The target is the Excinuclease ABC C subunit domain protein from Mesorhizobium.

Target sequence: MWYVYFLQLHNGDVYVGSTNDLRRRFESHQSGYVTSTRAYLPVALKTYIAVETETNARQFERYFKTGSGKAFASKRLWRTEPR

Starting minibinder sequence: MSEEVKRFVEELVKELGKVGVEVYMREGEEGEPQLVIENSKQLVVVYYTDEEAFLDIAELVVPIYLKWLKENQ

Predicted structure:
């Protein structure tokens, strides 16, 4: 299983990553060993999803990382957005 | 699970069923709730950590799954 995970950064942003070892990867973030998130500690694991393959995990990660993915998420496709 | 989560899952079952995507809840080995979204080609499991995080992530995952379907016809 591969995991796509979402970290709440201290600055309020959400970081998206993928891994086949979620515990080890999250520990690396918490310990300051990941350059992209080190400046935004402390981080919290907001949630994660599991997918079957690395390819699928990278596709999901890519969608979340793009500006289109962010804009899309805020509109909530299947219902009218509450105020 | 709250009524809000139950209604959300019910809406997903209806909407995704229209395009051949199966949606259901299951329990993991530790009793944790898991939302499964799948077809013959791709499985996604959304883990229940707390209600707000679960709903936020599940709402984000659905449109991405649908975009994947369009691109991987």
């Amino acid at each position: 299983m591969w995991y796509v995970y979402f970290l709440q950064l201290h600055n309020g942003d959400v970081y998206v990553g993928s891994t086949n070892d979620l515990r080890r990867r999250f520990e690396s973030h918490q310990s300051g060993y990941v350059t992209s998130t080190r400046a935004y500690l402390p981080v919290a694991l907001k949630t994660y999803i599991a997918v079957e393959t690395e390819t699928n995990a990278r596709q999901f990660e890519r969608y979340f990382k793009t500006g289109s993915g962010k804009a899309f998420a805020s509109k909530r496709l299947w219902r009218t957005e509450p105020r | 699970m709250s009524e809000e989560v139950k209604r959300f899952v019910e809406e997903l079952v209806k909407e995704l069923g229209k395009v051949g995507v199966e949606v259901y809840m299951r329990e993991g080995e530790e009793g944790e709730p898991q939302l499964v979204i799948e077809n013959s080609k791709q499985l996604v499991v959304v883990y229940y950590t707390d209600e707000e995080a679960f709903l936020d992530i599940a709402e984000l995952v659905v449109p991405i799954y649908l975009k994947w379907l369009k691109e991987n016809q």

All structures and binding outcomes here are computed predictions, with no experiment behind them.

## Candidate 1

If Leu43 to Gly and Val61 to Met are tested together, they should come out far behind the starting design, which remains the current lead. Leu43, on the binder's third strand, rests against target Glu52, while Val61, on its second helix, meets target Ile49. The candidate cannot be placed reliably on the target. Glycine may loosen the strand and the longer methionine may crowd the interface, but their effects cannot be separated.

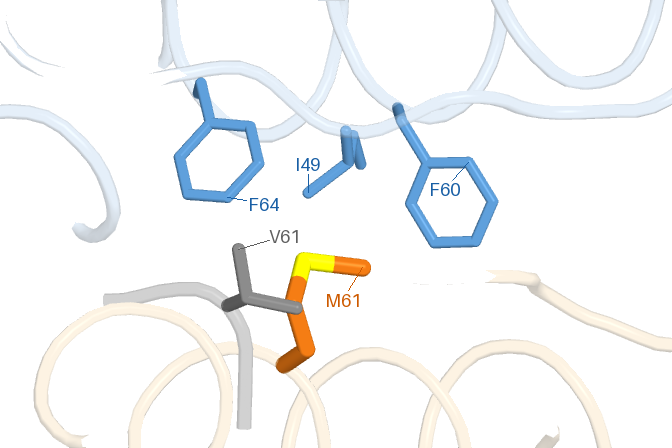
Val61 to Met near target Ile49, Phe60 and Phe64, with the old side chain gray, the new one orange and target residues blue. Here and below, any dashes link polar atoms that lie close in one sampled model; a bond that most other predictions lack is treated as absent in the text.

## Candidate 2

Relative to the current lead, Leu43 to Asn with Lys67 to Gln makes the predicted interaction weaker. In the lead, Leu43 touches target Glu52, and Lys67, on the second helix, lies against target Tyr63. No dependable complex emerges to show the new contacts. Asparagine generally suits a strand less well than leucine, and glutamine offers an aromatic ring less hydrocarbon than lysine, so either could contribute.

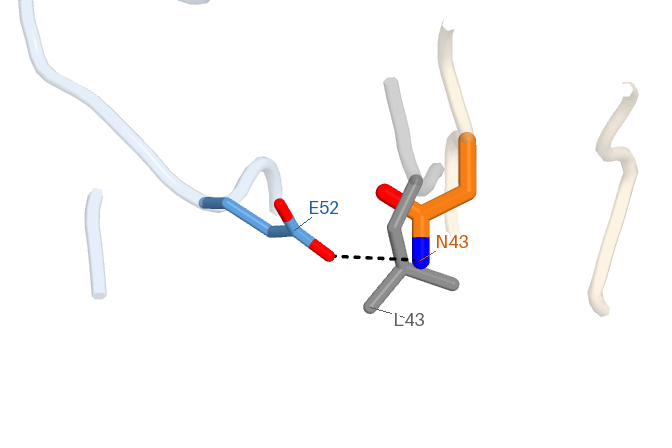
Leu43 to Asn beside target Glu52.

## Candidate 3

Lys41 to Asn with Glu71 to Leu has essentially no effect on predicted binding, and neither is kept. Binder position 41, in a loop, only grazes the target before and after. Glu71, late in the second helix, touches and hydrogen bonds to target Tyr63, whereas leucine finds no lasting partner. That bond appears dispensable, although packing shifts elsewhere may offset its loss.

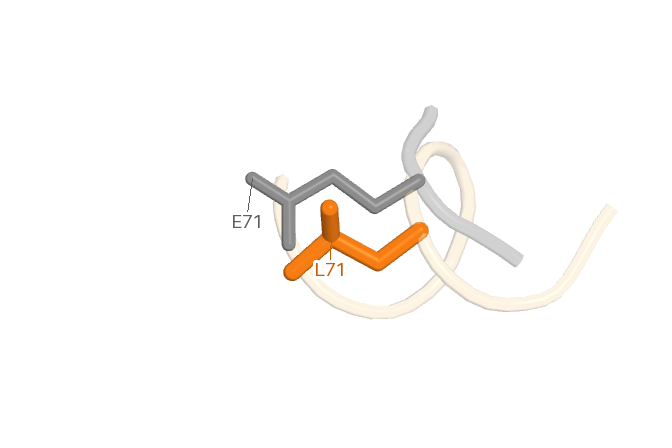
Glu71 to Leu, with the old binder overlaid on the new pose and no target residue near enough to draw.

## Candidate 4

A candidate carrying Thr49 to Tyr and Lys67 to Tyr should come out behind the current lead. Thr49, in the loop after the binder's third strand, hydrogen bonds to the backbone of target Lys46, and Lys67 contacts target Tyr63. Bulky rings may be hard to accommodate at these sites, but the candidate's position is too uncertain to tell.

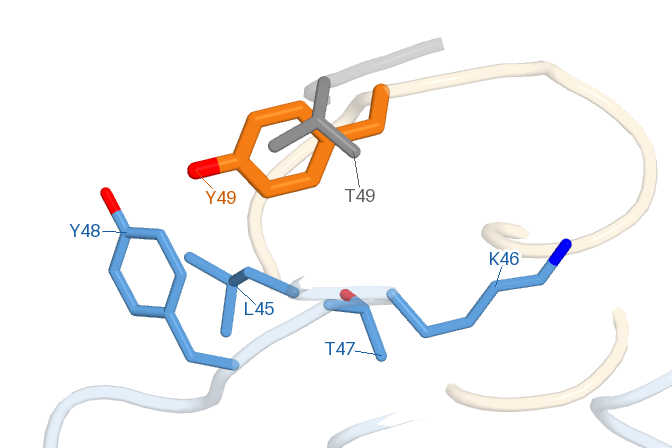
Thr49 to Tyr near target Leu45, Lys46, Thr47 and Tyr48.

## Candidate 5

Compared with the current lead, Leu43 to Ile with Ala53 to Ile makes the modelled interaction weaker. Leu43 normally meets target Glu52, and Ala53, on the second helix, sits against target Lys46. The candidate has no convincing bound arrangement. Since isoleucine usually suits strands, crowding at position 53 is a plausible cause, though neither mutation is tested alone.

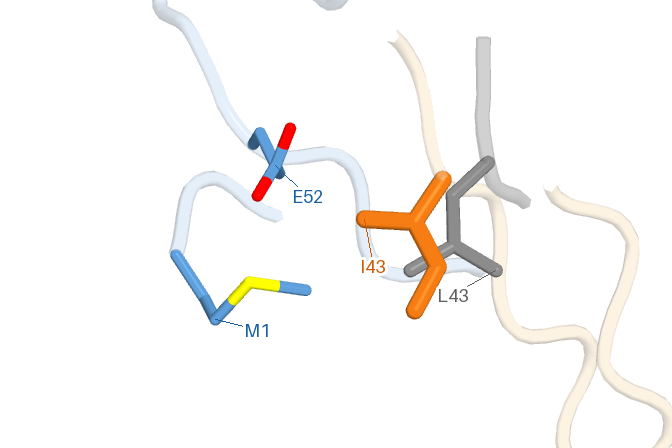
Leu43 to Ile near target Met1 and Glu52.

## Candidate 6

Gln42 to Leu with Leu60 to Pro improves predicted binding, and this candidate becomes the current lead. On the third strand, Leu42 gives up glutamine's hydrogen bond to target Asn56 but still lies against target Asn56 and Phe60. On the second helix, Pro60 retains target Phe64 and exchanges target Ala73 for Phe72. Binder Val61 now reaches Phe64 too.

Proline often disrupts a helix, yet its nonpolar ring can sit well against aromatic side chains. Both mutations may suit this phenylalanine-rich surface, and the credit belongs to the pair.

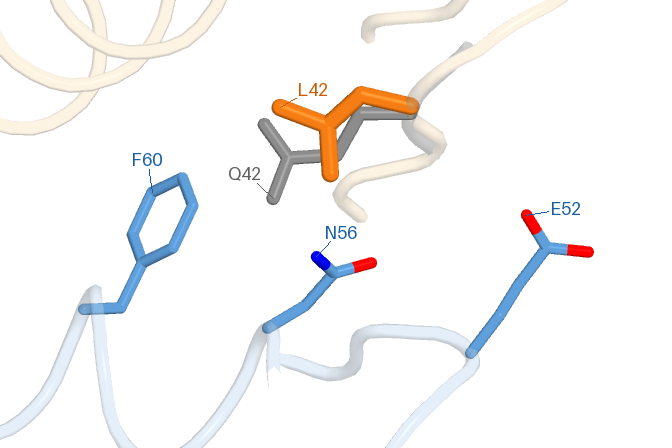
Gln42 to Leu near target Glu52, Asn56 and Phe60.

## Candidate 7

If Tyr47 to Phe and Val61 to Tyr are tested, they should fall far behind the current lead. Binder Tyr47, on the third strand, lies across target Tyr48, Ile49 and Ala50, while Val61 fits against target Ile49 and Phe64. No reliable complex is predicted. Phenylalanine removes only a hydroxyl, whereas tyrosine at 61 adds a whole ring. Together with the earlier methionine, this suggests limited room at 61.

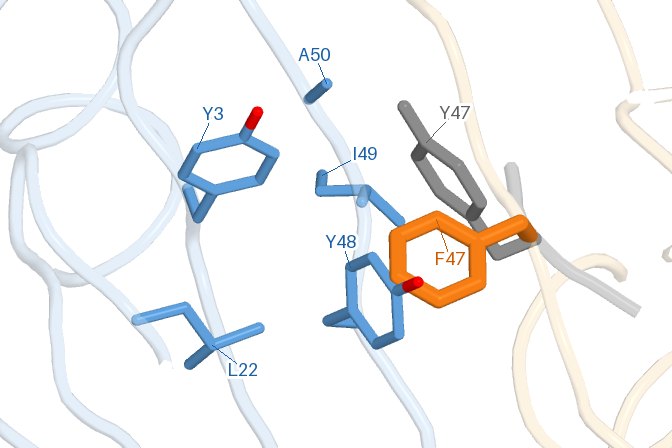
Tyr47 to Phe, overlaid on the lead's pose, near target Tyr3, Tyr48, Ile49 and Ala50.

## Candidate 8

Relative to the current lead, Glu4 to Lys with Glu11 to Lys makes the predicted interaction neither stronger nor weaker, so the lead stays. Both positions lie on the binder's first helix, without persistent target contact before or after. That probably explains why even reversing their charges is tolerated.

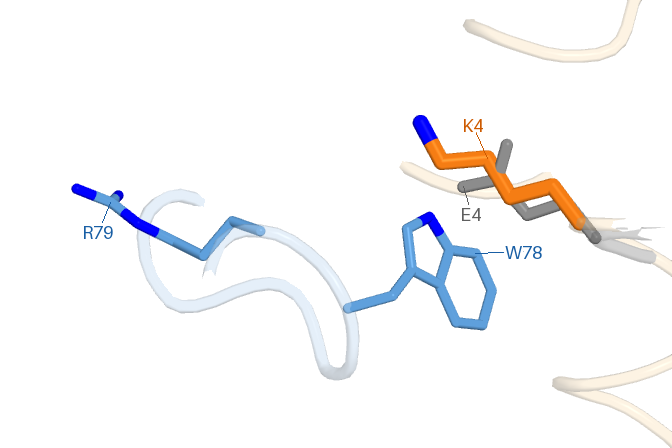
Glu4 to Lys, shown with target Trp78 and Arg79.

## Candidate 9

Leu42 to Asn with Glu52 to Val greatly weakens predicted binding. In the lead, Leu42 touches target Asn56 and Phe60, while the binder's own Glu52, on the second helix, just brushes target Arg79. The new contacts cannot be assigned with confidence. Asparagine may sacrifice nonpolar packing or strand stability, and valine removes a charge that could attract the arginine.

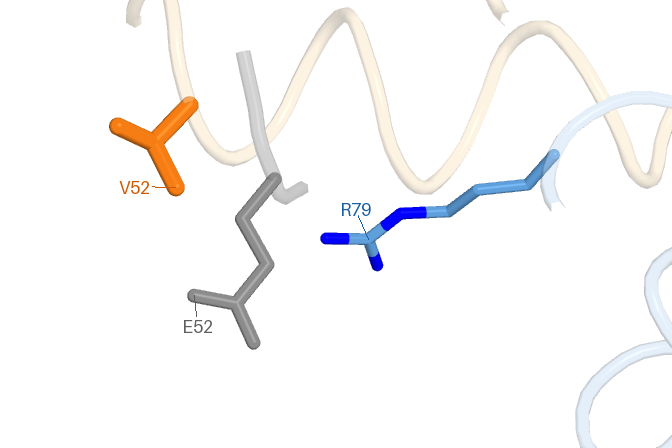
Binder Glu52 to Val, overlaid on the lead's pose, near target Arg79.

## Candidate 10

With Glu11 to Met and Tyr47 to Asp, the binder should finish far behind the current lead. Glu11 has no regular target partner, but Tyr47 makes backbone hydrogen bonds to target Thr47 and Tyr48 and covers neighboring side chains. The candidate finds no trustworthy placement. Aspartate is the likelier culprit, since it is a poor strand former and would put a charge beside a largely nonpolar patch.

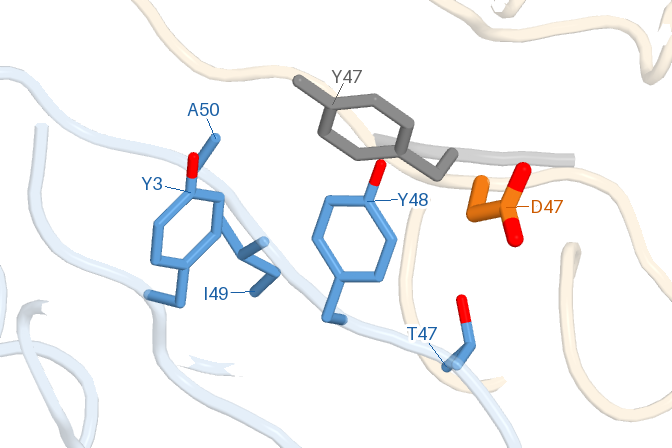
Tyr47 to Asp near target Tyr3, Thr47, Tyr48, Ile49 and Ala50.

## Candidate 11

Against the current lead, Ala53 to Ser with Lys67 to Leu makes the computed interaction weaker. Ala53 nestles against target Lys46 and Thr47, whereas serine only skims Lys46. Leu67 preserves the contact with target Tyr63, and binder Tyr47 loses target Ile49. The contacts point toward position 53, where a polar hydroxyl may fit less well than a plain methyl group.

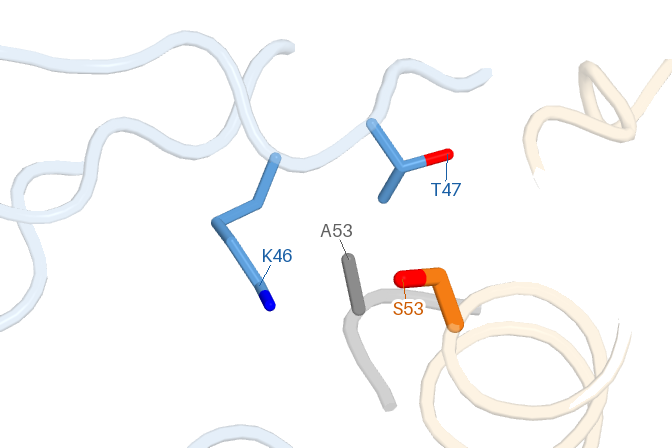
Ala53 to Ser beside target Lys46 and Thr47.

## Candidate 12

Val62 to Leu with Ile64 to Thr sharply weakens predicted binding. Both sit on the second helix, where Val62 makes no sustained target contact but Ile64 engages target Phe60, Tyr63 and Phe64. No credible bound structure results. Threonine is smaller and more polar than isoleucine, so it probably serves this aromatic cluster poorly, although Leu62 could also disturb the binder's fold.

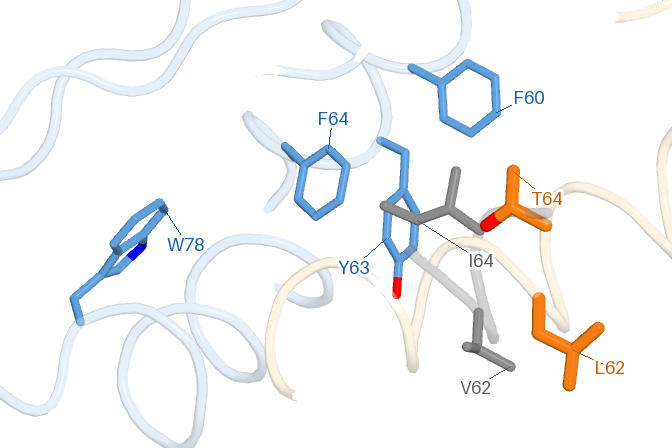
Ile64 to Thr and Val62 to Leu, with target Phe60, Tyr63, Phe64 and Trp78.

## Candidate 13

If Leu42 to Phe and Glu59 to Asp are tested, they should trail the current lead. Phe42 keeps target Asn56 but loses target Phe60. On the second helix, Glu59 lightly touches target Arg76 and Leu77, while the shorter aspartate holds neither. Despite some gains elsewhere, binder Val44 and Val61 both lose target Ile49, suggesting a less favorable seating on the nonpolar surface.

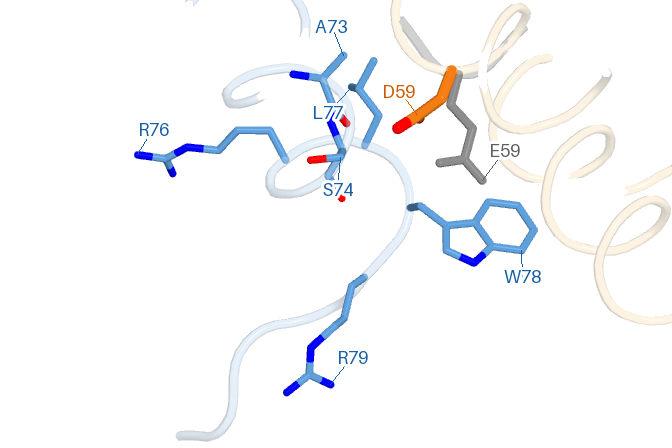
Glu59 to Asp, with target residues including Arg76, Leu77 and Trp78.

## Candidate 14

Relative to the current lead, Glu4 to Arg with Leu55 to Ala makes the predicted interaction much weaker. Neither original residue consistently touches the target, and the new complex is uncertain, so contacts do not explain the result. Because lysine is tolerated at position 4, one possibility is that Leu55, on the second helix, supports the binder's own fold.

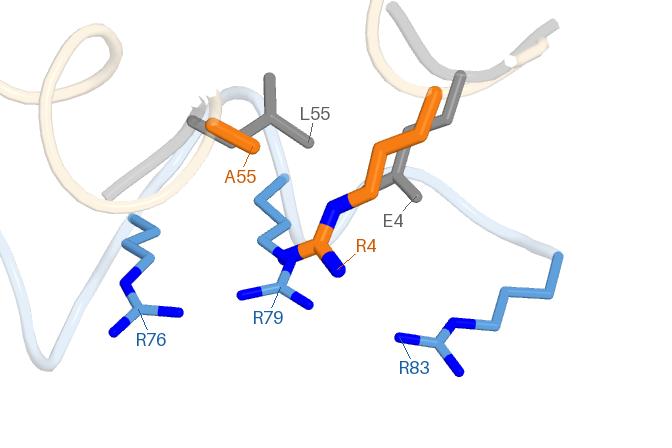
Glu4 to Arg and Leu55 to Ala, overlaid on the lead's pose, with target Arg76, Arg79 and Arg83.

## Candidate 15

Asp56 to Ala with Lys67 to Leu improves predicted binding, and both pass into the current lead. On the second helix, Asp56 forms salt bridges with target Lys46 and Arg76. Alanine gives these up, stays against Arg76 and adds target Leu77. Leu67 has no stable contact in place of lysine's with target Tyr63.

Salt bridges carry a cost in stripping water from charged groups, so a small, helix-favoring alanine may be the better bargain. Leu67 also appears in candidate 11, which hints that Ala56 drives the gain without establishing it.

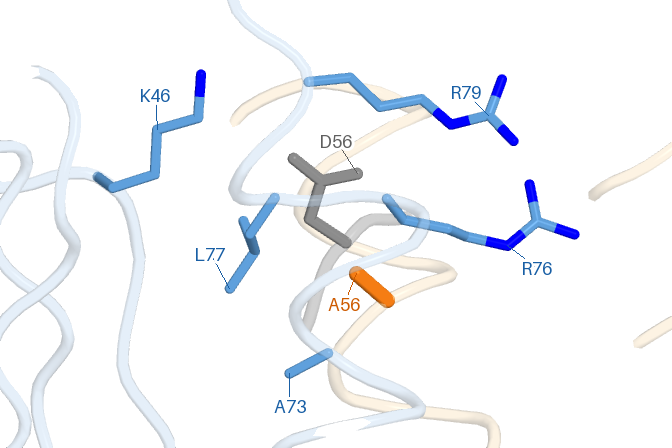
Asp56 to Ala near target Lys46, Ala73, Arg76 and Leu77.

## Candidate 16

A binder with Ile37 to Val and Thr49 to Ser should come out far behind the current lead. Position 37, on the second strand, has no lasting target contact in either form. Ser49 keeps the hydrogen bond to the backbone of target Lys46 but loses threonine's packing against target Thr47, and binder Leu42 leaves target Phe60. These modest changes hardly explain so large a drop, and poorer packing within the binder may contribute.

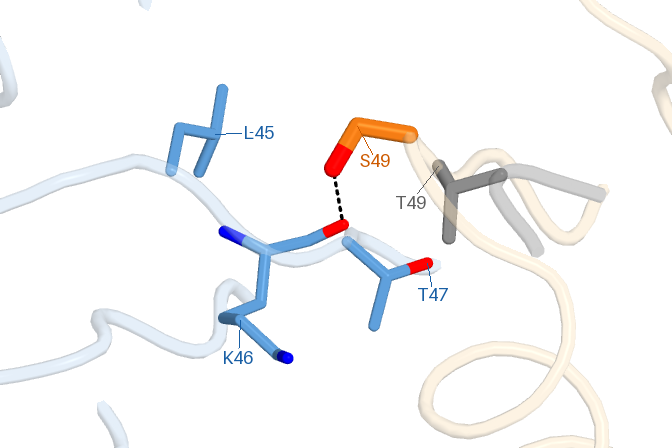
Thr49 to Ser beside target Leu45, Lys46 and Thr47.

## Candidate 17

Compared with the current lead, Leu43 to Asp with Ala56 to Ile makes the modelled interaction far weaker. Leu43 adjoins target Glu52, which aspartate could repel. Ala56 sits against target Arg76 and Leu77, where a branched isoleucine may not fit. Without a dependable structure for the candidate, both explanations remain inferences.

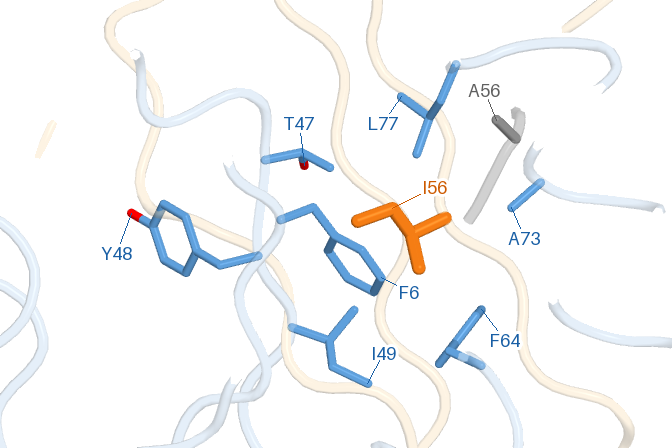
Ala56 to Ile, overlaid on the lead's pose, with target residues including Phe64, Ala73 and Leu77.

## Candidate 18

Val45 to Ile with Tyr47 to Gly greatly improves predicted binding, and the candidate becomes the current lead. On the third strand, Ile45 keeps valine's backbone hydrogen bond to target Ala50 and adds packing there. Gly47 loses the ring's contacts but preserves the backbone hydrogen bonds to target Thr47 and Tyr48.

Binder Glu32 now touches and hydrogen bonds to target Tyr48, and binder Glu30 forms a salt bridge with target Arg23. Meanwhile, binder Leu42 and Val44 lose target Phe60. Removing the ring may let the neighboring strand and loop approach, though the two mutations are only assessed together.

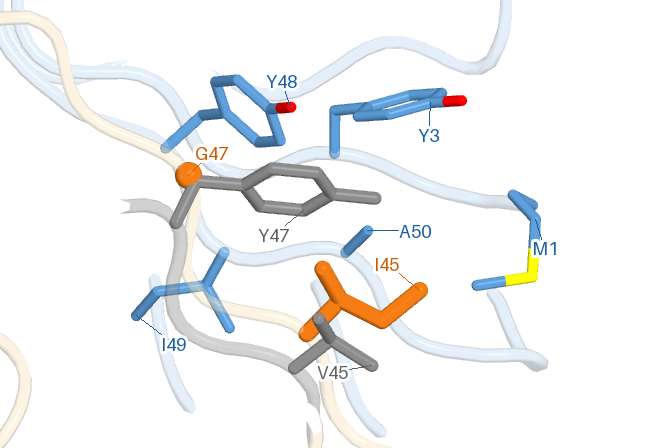
Tyr47 to Gly and Val45 to Ile near target Tyr3, Tyr48, Ile49 and Ala50.

## What this target wants

Candidate 18 is the best overall, with a confidently modelled interface and far better predicted binding than the start. It carries Gln42 to Leu, Val45 to Ile, Tyr47 to Gly, Asp56 to Ala, Leu60 to Pro and Lys67 to Leu.

Its sequence is: MSEEVKRFVEELVKELGKVGVEVYMREGEEGEPQLVIENSKLLVIVGYTDEEAFLAIAEPVVPIYLLWLKENQ

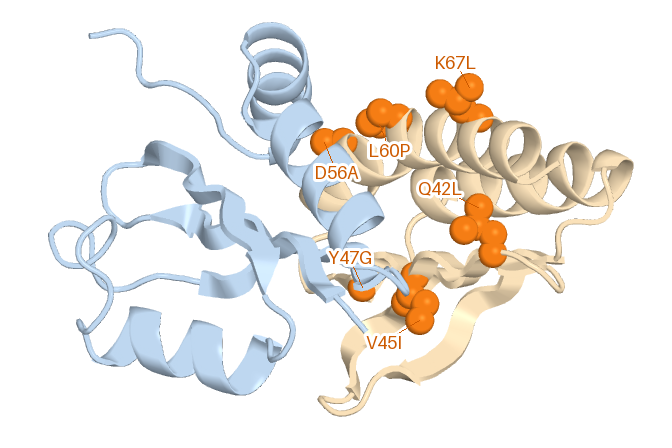
The whole final complex, with the target pale blue, the binder pale orange and side chains that differ from the start as orange spheres.

The predictions favor a binder that pairs backbone to backbone with the target strand from Lys46 to Ala50, through Ile45, Gly47 and Thr49. Position 47 needs no side chain, at least alongside Ile45. Binder Leu43 is favored beside target Glu52, with polar Glu32 and Gln34 meeting target Tyr48 and acidic Glu29 and Glu30 meeting target Arg23.

They also favor a nonpolar helix face, with binder Ile57, Pro60, Val61, Ile64 and Trp68 covering target Ile49, Phe60, Tyr63, Phe64 and Phe72, and small alanines at binder positions 53 and 56. Although the evidence comes from paired mutations, the predictions argue against added bulk at binder positions 53, 56 and 61, aspartate at 43 or 47, a small polar residue at 64, and replacing Thr49. They also suggest caution in trimming binder Ile37 or Leu55, which may support the fold that presents this interface.